# Fitting a nanobody to the repressor AseR

How can a binder cover an oily patch of protein while also satisfying the charges around it? That is the problem posed by this site on AseR, an HTH-type transcriptional repressor from Anaerohalosphaera lusitana. Nonpolar side chains sit among glutamates, lysine and arginines, and any polar group stripped of water needs a new partner.

Target sequence: MLRALGDEGRVRVVLALAEHGELCACQIVELVGLAGSTVSKHLSVLKNAGLVERRKKGRWIHYSFSCGEYGSIVMGYLKHWLDEDEQIVADREKMNEILREDPEIVCRRQKRN

Starting nanobody: QVQLVESGGGLVQAGASLRLSCAASGSGAGASYNRMGWYRQAPGKQRELVAAIVELFDLINYADSVKGRFTISRDRAKNMVYLQMNSLKPEDTAVYYCNFMWREDGIWETSWGQGTQVTVSS

Predicted complex (target, then binder):
């Protein structure tokens, strides 16, 4: 678990999922701006650590924050950055823009590119 | 299943205040891990987040355009969420929608209200 949160990109993903409930993988790629394969690896690390859950919703894969035994403790520690860290504040605004589009549209656009 | 009923919209002058209310009912309304919030959609524009709260973690998000003027709050006992809107501007004119997301059996579910009109005259 601690090793899984030793990466800035993975912390950004965890906070976005906790705040928004569930996001499709494409929305997560749009947020962090990394290659899709890199984001997929980050999500796999987070899932194996028990911090996120994965499910297929129609054609697309979705992720959510796992509020298991340690999830609430982890969130209690990390949540302060939502208002204080420059990157996390920027992520929150960027997510508001990403959420204006239907996830299907975001995913179709990324598959073509 | 969660049903949402919004109220409190109306026509007001710029600088005035309004308080929107949203009542949640149904089998998922009592879920401990949930997200409640307000979105708005002006004519010809996409729906945008106004404010949301994830009470389990004490997480609150406001759109930049409403920070300092709007306050989201929740009455857990009544399954209500409120949006106090102060210093209203003509740009705040929109249909405001209540949104409720909840986690049930490891799956997130979502429900939307029918919307309430807020009109701010200059």
């Amino acid at each position: 678990m601690l090793r899984a949160l030793g990466d800035e990109g993975r912390v950004r993903v965890v906070l976005a999922l906790a705040e928004h409930g569930e996001l499709c993988a494409c929305q997560i790629v749009e947020l962090v701006g990394l290659a899709g394969s890199t984001v997929s690896k980050h999500l796999s690390v987070l899932k194996n650590a028990g911090l996120v859950e994965r499910r297929k919703k129609g054609r697309w894969i979705h992720y959510s924050f796992s509020c298991g035994e340690y999830g609430s403790i982890v969130m209690g520690y990390l949540k302060h950055w939502l208002d204080e860290d420059e990157q996390i504040v920027a992520d929150r605004e960027k997510m508001n823009e990403i959420l204006r589009e239907d996830p299907e549209i975001v995913c179709r656009r990324q598959k073509r590119n | 299943q969660v049903q949402l009923v919004e109220s409190g919209g109306g026509l007001v002058q710029a600088g005035a205040s309004l308080r929107l209310s949203c009542a949640a009912s149904g089998s998922g309304a009592g879920a401990s891990y949930n997200r409640m919030g307000w979105y708005r959609q002006a004519p010809g524009k996409q729906r945008e987040l106004v404010a949301a709260i994830v009470e389990l973690f004490d997480l609150i998000n406001y759109a930049d355009s409403v920070k300092g003027r709007f306050t989201i709050s929740r009455d857990r006992a009544k399954n209500m969420v409120y949006l106090q809107m102060n210093s209203l501007k003509p740009e705040d004119t929109a249909v405001y929608y209540c949104n409720f997301m909840w986690r049930e059996d490891g799956i997130w579910e979502t429900s939307w209200g029918q919307g309430t009109q807020v009109t701010v005259s200059s």

All structures and binding effects described here are computed, not measured. Numbering runs sequentially along each chain rather than following an antibody scheme. Mutations are always in the nanobody, and each round builds on the best design so far and is compared with it.

## Round 1: Tyr33→Asp

Tyr33, in the binder's CDR1 loop, rests against the target's Cys67. What happens when a small acid replaces the ring?

Prediction: The mutation strongly destabilizes the complex, leaving no reliable pose. Aspartate probably covers the cysteine poorly and is costly to remove from water.

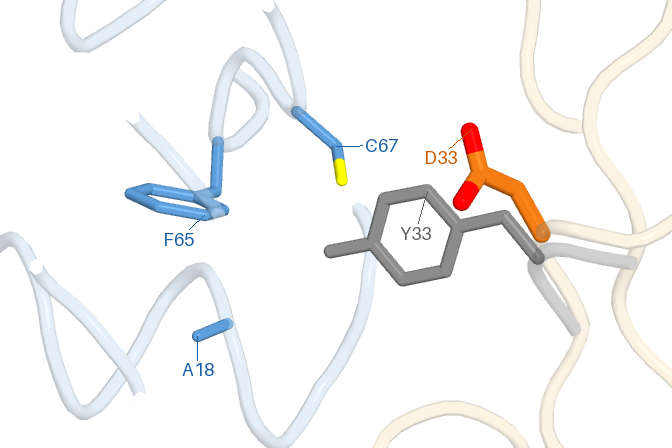
Tyr33→Asp overlaid on the earlier pose near Ala18, Phe65 and Cys67, with the old side chain gray, the new one orange and target residues blue. The close-ups each come from a single predicted structure, whose polar contacts are dashed; only those that persist from model to model count as bonds in the text.

## Round 2: Gly106→Tyr

Gly106, in CDR3, only grazes the target's Glu53. How does a tyrosine fare there?

Prediction: The variant scores far below the starting design, and its placement is uncertain. The long, rigid ring may not fit, though the contacts do not reveal the cause.

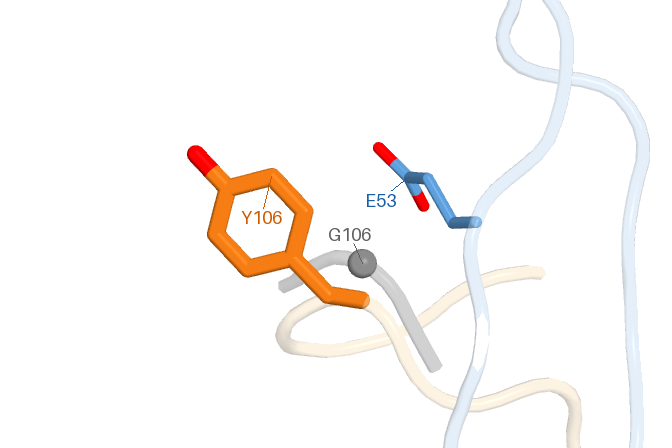
Gly106→Tyr overlaid on the earlier pose, beside target Glu53.

## Round 3: Arg35→Phe/Leu56→Glu/Phe57→Gly

Arg35, in CDR1, hydrogen-bonds to the backbone of target Glu19 and leans on His20. In CDR2, Leu56 brushes the target's Cys67, while Phe57 lies against Phe65, Cys67, Ser72 and Met75 and bonds through its backbone to Lys79. What follows from changing all three?

Prediction: This design ranks far worse, with no dependable binding geometry. Losing a hydrogen-bond donor, adding a charge or removing a ring could each be responsible.

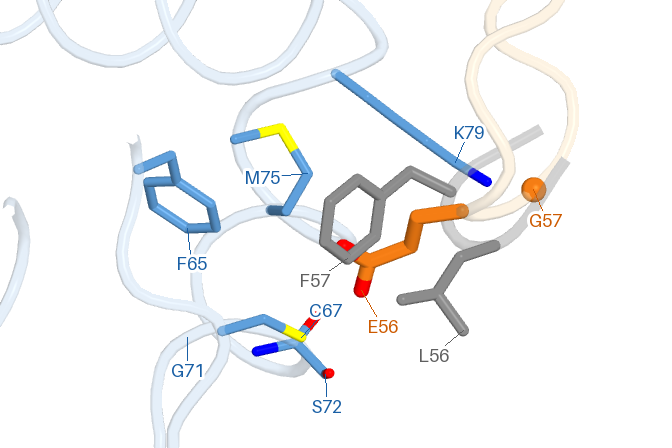
Phe57→Gly and Leu56→Glu overlaid on the earlier pose, with target Phe65, Cys67, Gly71, Ser72, Met75 and Lys79.

## Round 4: Phe57→Ser

Now Phe57 changes alone. How does a small polar residue suit its place on the target's Phe65, Cys67, Ser72 and Met75?

Prediction: Serine greatly destabilizes the complex, and no convincing pose emerges. It presumably leaves bare the largely nonpolar patch that the ring covered.

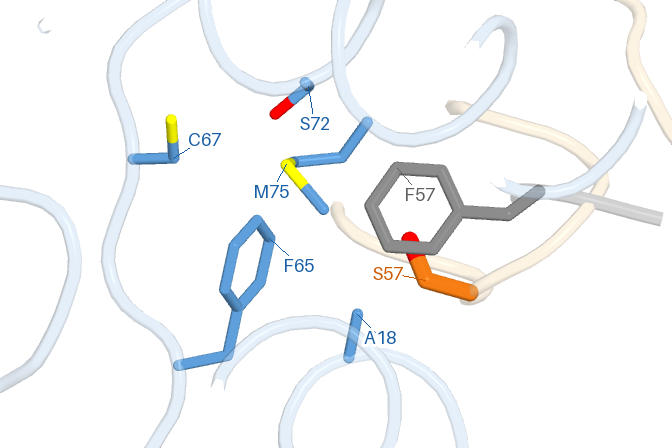
Phe57→Ser with target Ala18, Phe65, Cys67, Ser72 and Met75.

## Round 5: Phe57→Trp/Leu59→Phe/Arg103→Lys

Phe57 covers that same patch, and its CDR2 neighbor Leu59 touches the target's Ala18, Glu19, Lys79 and Leu82. Arg103, in CDR3, forms a salt bridge with target Glu53. What do two larger side chains and a different positive group do?

Prediction: The variant scores far above the starting design and becomes the best design so far.

Trp57 keeps the patch, reaches Ala18 and hydrogen-bonds to the backbone of Ser72. Phe59 trades Leu82 for Leu15 and Met75. Lys103 retains the salt bridge and adds hydrogen bonds to Ser64 and the Phe65 backbone.

Elsewhere, the binder's Tyr33 gains contact with Phe65 and a bond to the Ala18 backbone, and the backbone bond to Lys79 now comes from binder Asp58. A few contacts disappear, including binder Ile60's backbone bond to target Arg92. Fuller packing and extra hydrogen bonds plausibly explain the gain, but this round cannot apportion the credit.

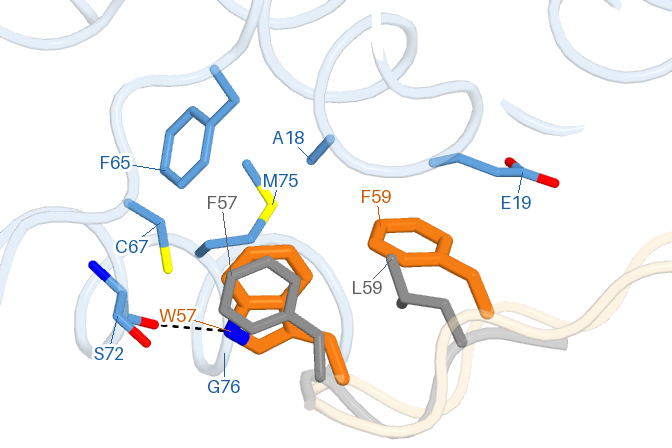
Phe57→Trp and Leu59→Phe with target Ala18, Glu19, Phe65, Cys67, Ser72, Met75 and Gly76.

## Round 6: Leu56→Asn/Phe59→Glu/Asn61→Val

Leu56 skims the target's Cys67 and Ser72, and Phe59 nestles among Leu15, Ala18, Glu19, Met75 and Lys79. Asn61, also in CDR2, hydrogen-bonds to target Glu19 and Asn96 and touches Arg92. What if polar and nonpolar character are exchanged at each position?

Prediction: The design ranks far worse and cannot be placed with confidence. Glu59 would bring an acid near Glu19, and valine cannot make asparagine's side-chain bonds, but the effects are not separable here.

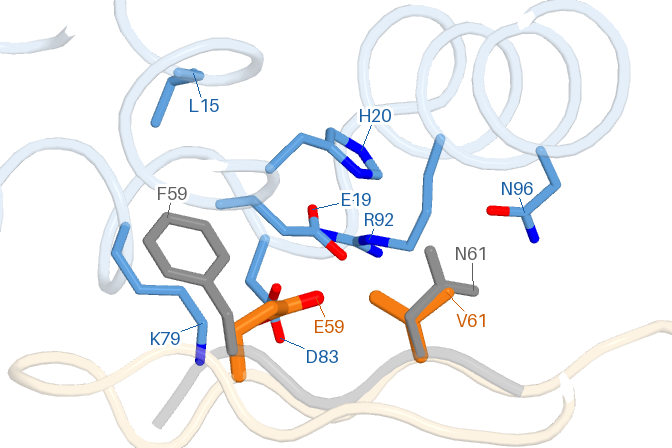
Phe59→Glu and Asn61→Val overlaid on the earlier pose, with target Leu15, Glu19, His20, Lys79, Asp83, Arg92 and Asn96.

## Round 7: Gly106→Ile

Gly106 now makes only glancing contact with the target's Glu53 and Ser64. What does a branched aliphatic side chain do here?

Prediction: The variant scores about level with the best design so far, which keeps its glycine. Ile106 packs against Glu53. The binder's Lys103 exchanges its bond to Ser64 for one to the Ser66 backbone, and its Trp108 gains a bond to the Gly21 backbone. The position apparently accepts some bulk without rewarding it, although tyrosine failed in the starting design.

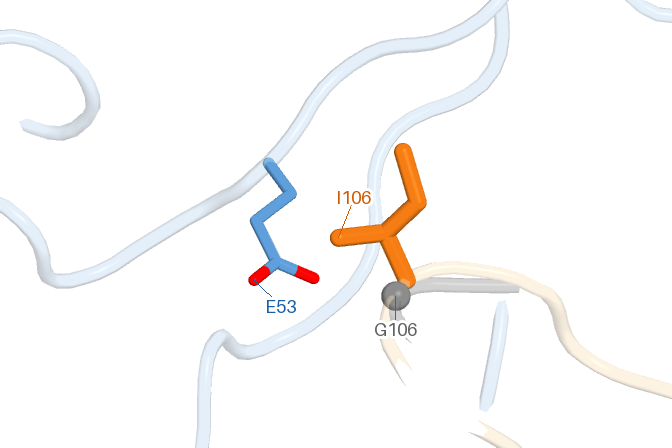
Gly106→Ile beside target Glu53.

## Round 8: Arg35→Gly

Arg35 still bonds to the backbone of target Glu19 and rests on His20. How much does its side chain matter?

Prediction: Removing it sharply destabilizes the complex, and the pose becomes unreliable. Arginine's reach and hydrogen bond probably help anchor this helix end, though glycine may also loosen the nanobody itself.

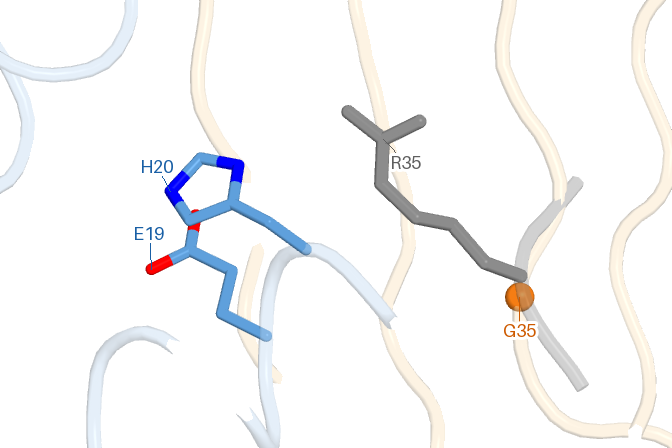
Arg35→Gly overlaid on the earlier pose, with target Glu19 and His20.

## Round 9: Asn61→Leu

Asn61 links the target's Glu19 and Asn96 through hydrogen bonds. What is the effect of a similarly sized hydrocarbon?

Prediction: Leucine ranks far worse. It touches Glu19, but the hydrogen bonds are gone. Among other shifts, the binder loses the Asp58 bond to target Lys79 and a salt bridge from its Lys67 to target Glu93. This polar spot seems to need hydrogen bonding more than matching size.

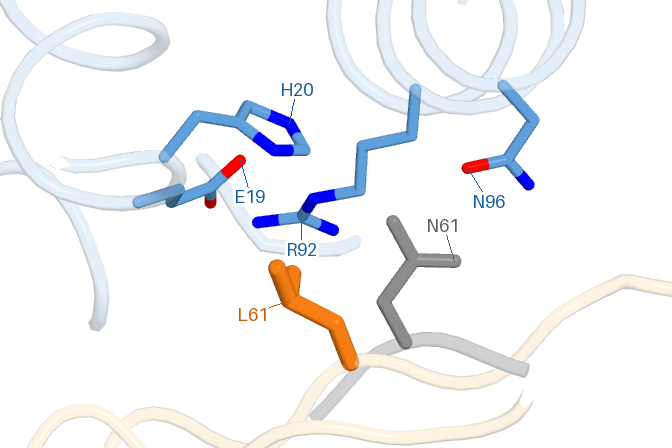
Asn61→Leu with target Glu19, His20, Arg92 and Asn96.

## Round 10: Met101→Asn

Met101, in CDR3, scarcely reaches the target's His20 and Gly21. Does a shorter, polar residue make any difference?

Prediction: The mutation stabilizes the complex and is carried forward into the best design so far. Asn101 makes no lasting contact with the target, so the contacts do not explain the gain. An effect on the loop's shape is one possibility.

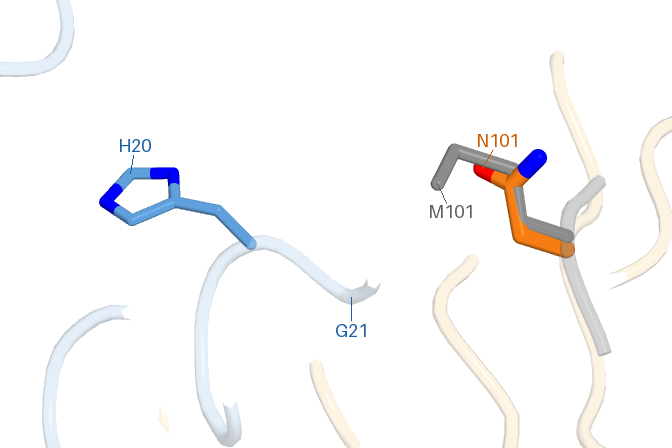
Met101→Asn near target His20 and Gly21.

## Round 11: Lys103→Arg

Lys103 pairs with the target's Glu53 and bonds to Ser64 and the Phe65 backbone. What happens when the original arginine returns?

Prediction: The ranking is essentially unchanged, and lysine stays. Arg103 keeps the salt bridge and the Phe65 bond, engaging Ser66 instead of Ser64. The binder's Arg35 and Trp108 lose their bonds to Glu19 and Arg55, respectively. Either positive residue seems to serve, suggesting that the gain in round 5 came mainly from CDR2.

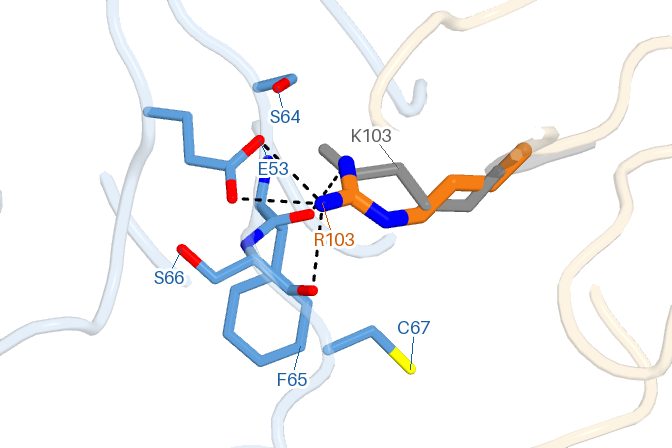
Lys103→Arg with target Glu53, Ser64, Phe65, Ser66 and Cys67.

## Round 12: Trp57→Tyr

Trp57 spans the target's Ala18, Phe65, Cys67, Ser72 and Met75, and bonds to the Ser72 backbone. How does another aromatic residue with a hydrogen-bond donor compare?

Prediction: Tyrosine scores far below tryptophan and yields no trustworthy pose. Phenylalanine gave a pose in the starting design, so the smaller ring may be only part of the trouble. The hydroxyl may point into the patch without finding a partner.

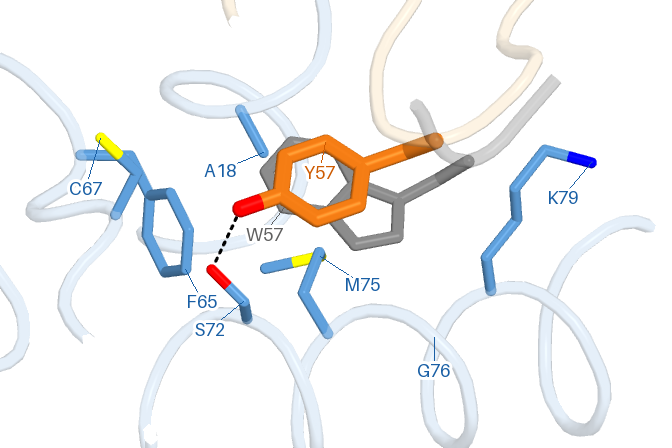
Trp57→Tyr with target Ala18, Phe65, Cys67, Ser72, Met75, Gly76 and Lys79.

## Round 13: Phe59→Leu

Phe59 contacts the target's Leu15, Ala18, Glu19, Met75 and Lys79. What does restoring the starting leucine do?

Prediction: The reversal strongly destabilizes the complex, leaving its arrangement in doubt. Leucine was workable beside Phe57, so its effect seems to depend on its surroundings. With Trp57 present, the ring at 59 may be needed to complete the packing toward Leu15 and Met75.

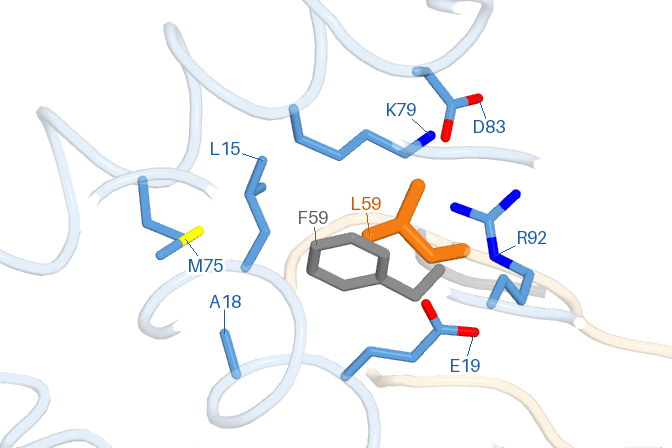
Phe59→Leu overlaid on the earlier pose, with target Leu15, Ala18, Glu19, Met75, Lys79, Asp83 and Arg92.

## Round 14: Tyr33→Asp/Arg35→Phe/Phe59→Ser

Tyr33 now bonds to the backbones of target Leu17 and Ala18 while lying against Ala18, Phe65 and Cys67. Arg35 holds the Glu19 backbone, and Phe59 sits by Leu15 and Met75. How does the interface respond to replacing them together?

Prediction: The variant ranks far worse, without a credible pose. That fits the earlier single mutations at these positions, though no one change can be blamed.

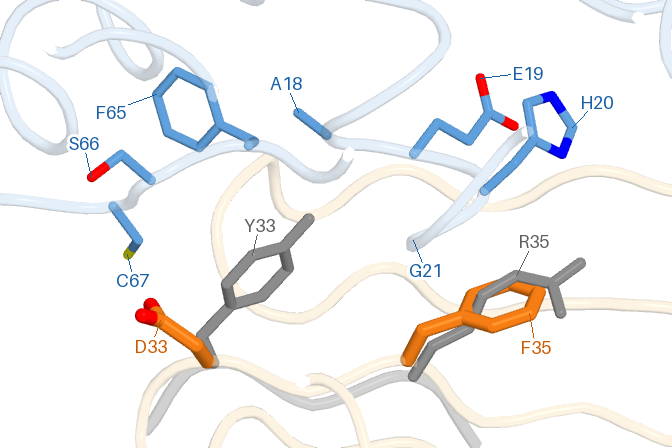
Tyr33→Asp and Arg35→Phe overlaid on the earlier pose, with target Ala18, Glu19, His20, Gly21, Phe65, Ser66 and Cys67.

## Round 15: Tyr33→Phe/Leu56→Phe/Phe59→Tyr

Tyr33 bonds to the target's backbone, Leu56 lightly touches Cys67 and Ser72, and Phe59 packs near Leu15 and Met75. What comes of moving a hydroxyl from one ring to another and enlarging position 56?

Prediction: The combination scores far below the best design so far, and no clear pose is found. Phe33 cannot make the hydroxyl's bonds, Tyr59 may bury a polar group, and Phe56 may crowd its neighbors. Any of these could account for the loss.

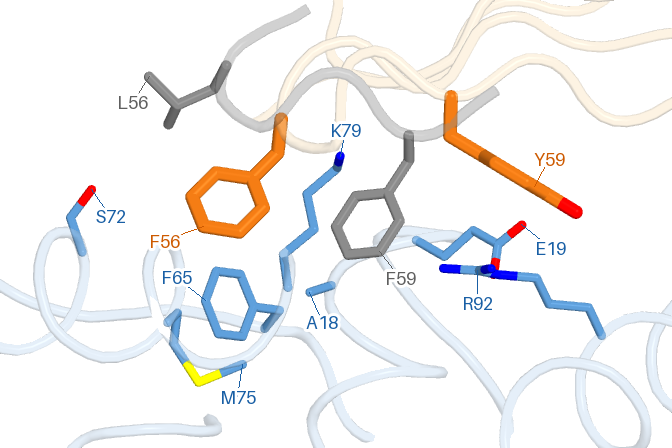
Phe59→Tyr and Leu56→Phe with target Ala18, Glu19, Phe65, Ser72, Met75, Lys79 and Arg92.

## Round 16: Trp108→Ser

Trp108, in CDR3, lies over the target's Gly21 and Glu22, and its backbone bonds to Arg55. What happens with a much smaller side chain?

Prediction: The complex is greatly destabilized, with no well-defined placement. Serine could in principle keep the backbone bond, so the missing ring is the likely cause. Glycine's exposed backbone offers a natural resting place for a flat side chain.

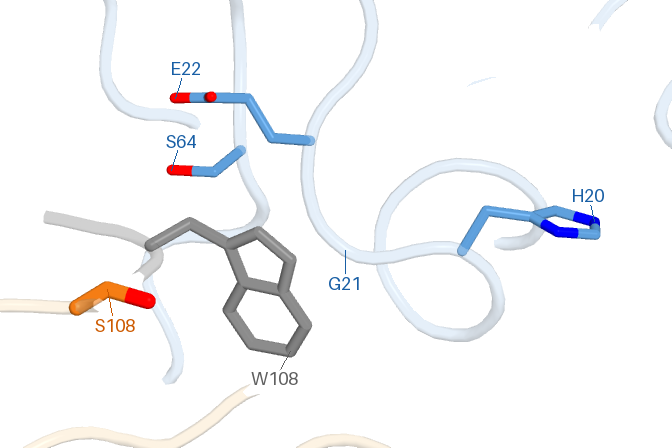
Trp108→Ser overlaid on the earlier pose, with target His20, Gly21, Glu22 and Ser64.

## Round 17: Tyr33→Leu/Arg35→Glu/Leu56→Asn

Tyr33 and Arg35 bond to the target's backbone from Leu17 to Glu19, while Leu56 sits at the margin near Cys67. What do an aliphatic residue, a reversed charge and an amide do in their places?

Prediction: This design ranks far worse and has no reliable pose. Neither Leu33 nor Glu35 can donate the former hydrogen bonds, and Glu35 may repel Glu19. Their individual contributions, and that of Asn56, remain unresolved.

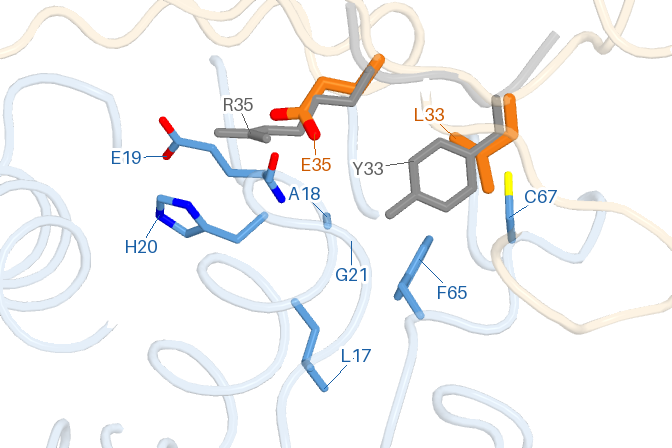
Tyr33→Leu and Arg35→Glu overlaid on the earlier pose, with target Leu17, Ala18, Glu19, His20, Gly21, Phe65 and Cys67.

## What this target wants from a binder

The best design overall carries Phe57→Trp/Leu59→Phe/Met101→Asn/Arg103→Lys. It ranks far better than the starting nanobody, and its predicted interface is confident.

Final nanobody: QVQLVESGGGLVQAGASLRLSCAASGSGAGASYNRMGWYRQAPGKQRELVAAIVELWDFINYADSVKGRFTISRDRAKNMVYLQMNSLKPEDTAVYYCNFNWKEDGIWETSWGQGTQVTVSS

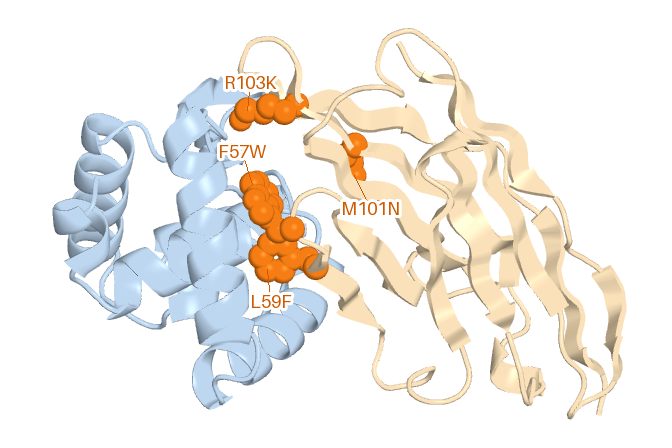
The final complex, with the target pale blue, the binder pale orange and side chains that differ from the start as orange spheres.

The predictions favor large rings over the target's nonpolar patch: binder Trp57 on Phe65, Cys67 and Met75, with Phe59 alongside reaching Leu15. Binder Tyr33 joins this packing while bonding to the target's backbone, and Trp108 covers Gly21 and Glu22.

Around these rings, they favor matched polar groups: binder Arg35 for the Glu19 backbone, Asn61 for Glu19 and Asn96, and either lysine or arginine at 103 for Glu53. The framework's Glu48 also pairs with target Arg100, though it was never varied. Asparagine is preferred over methionine at 101, for reasons that remain unclear.

The predictions argue against shrinking the rings at 33, 57, 59 or 108, removing the side chain at 35, making 61 nonpolar, or placing tyrosine at 57 or 106. Even conservative swaps in the central patch can carry a large predicted cost, so a side chain's shape and the placement of its polar atoms appear to matter as much as its chemical class.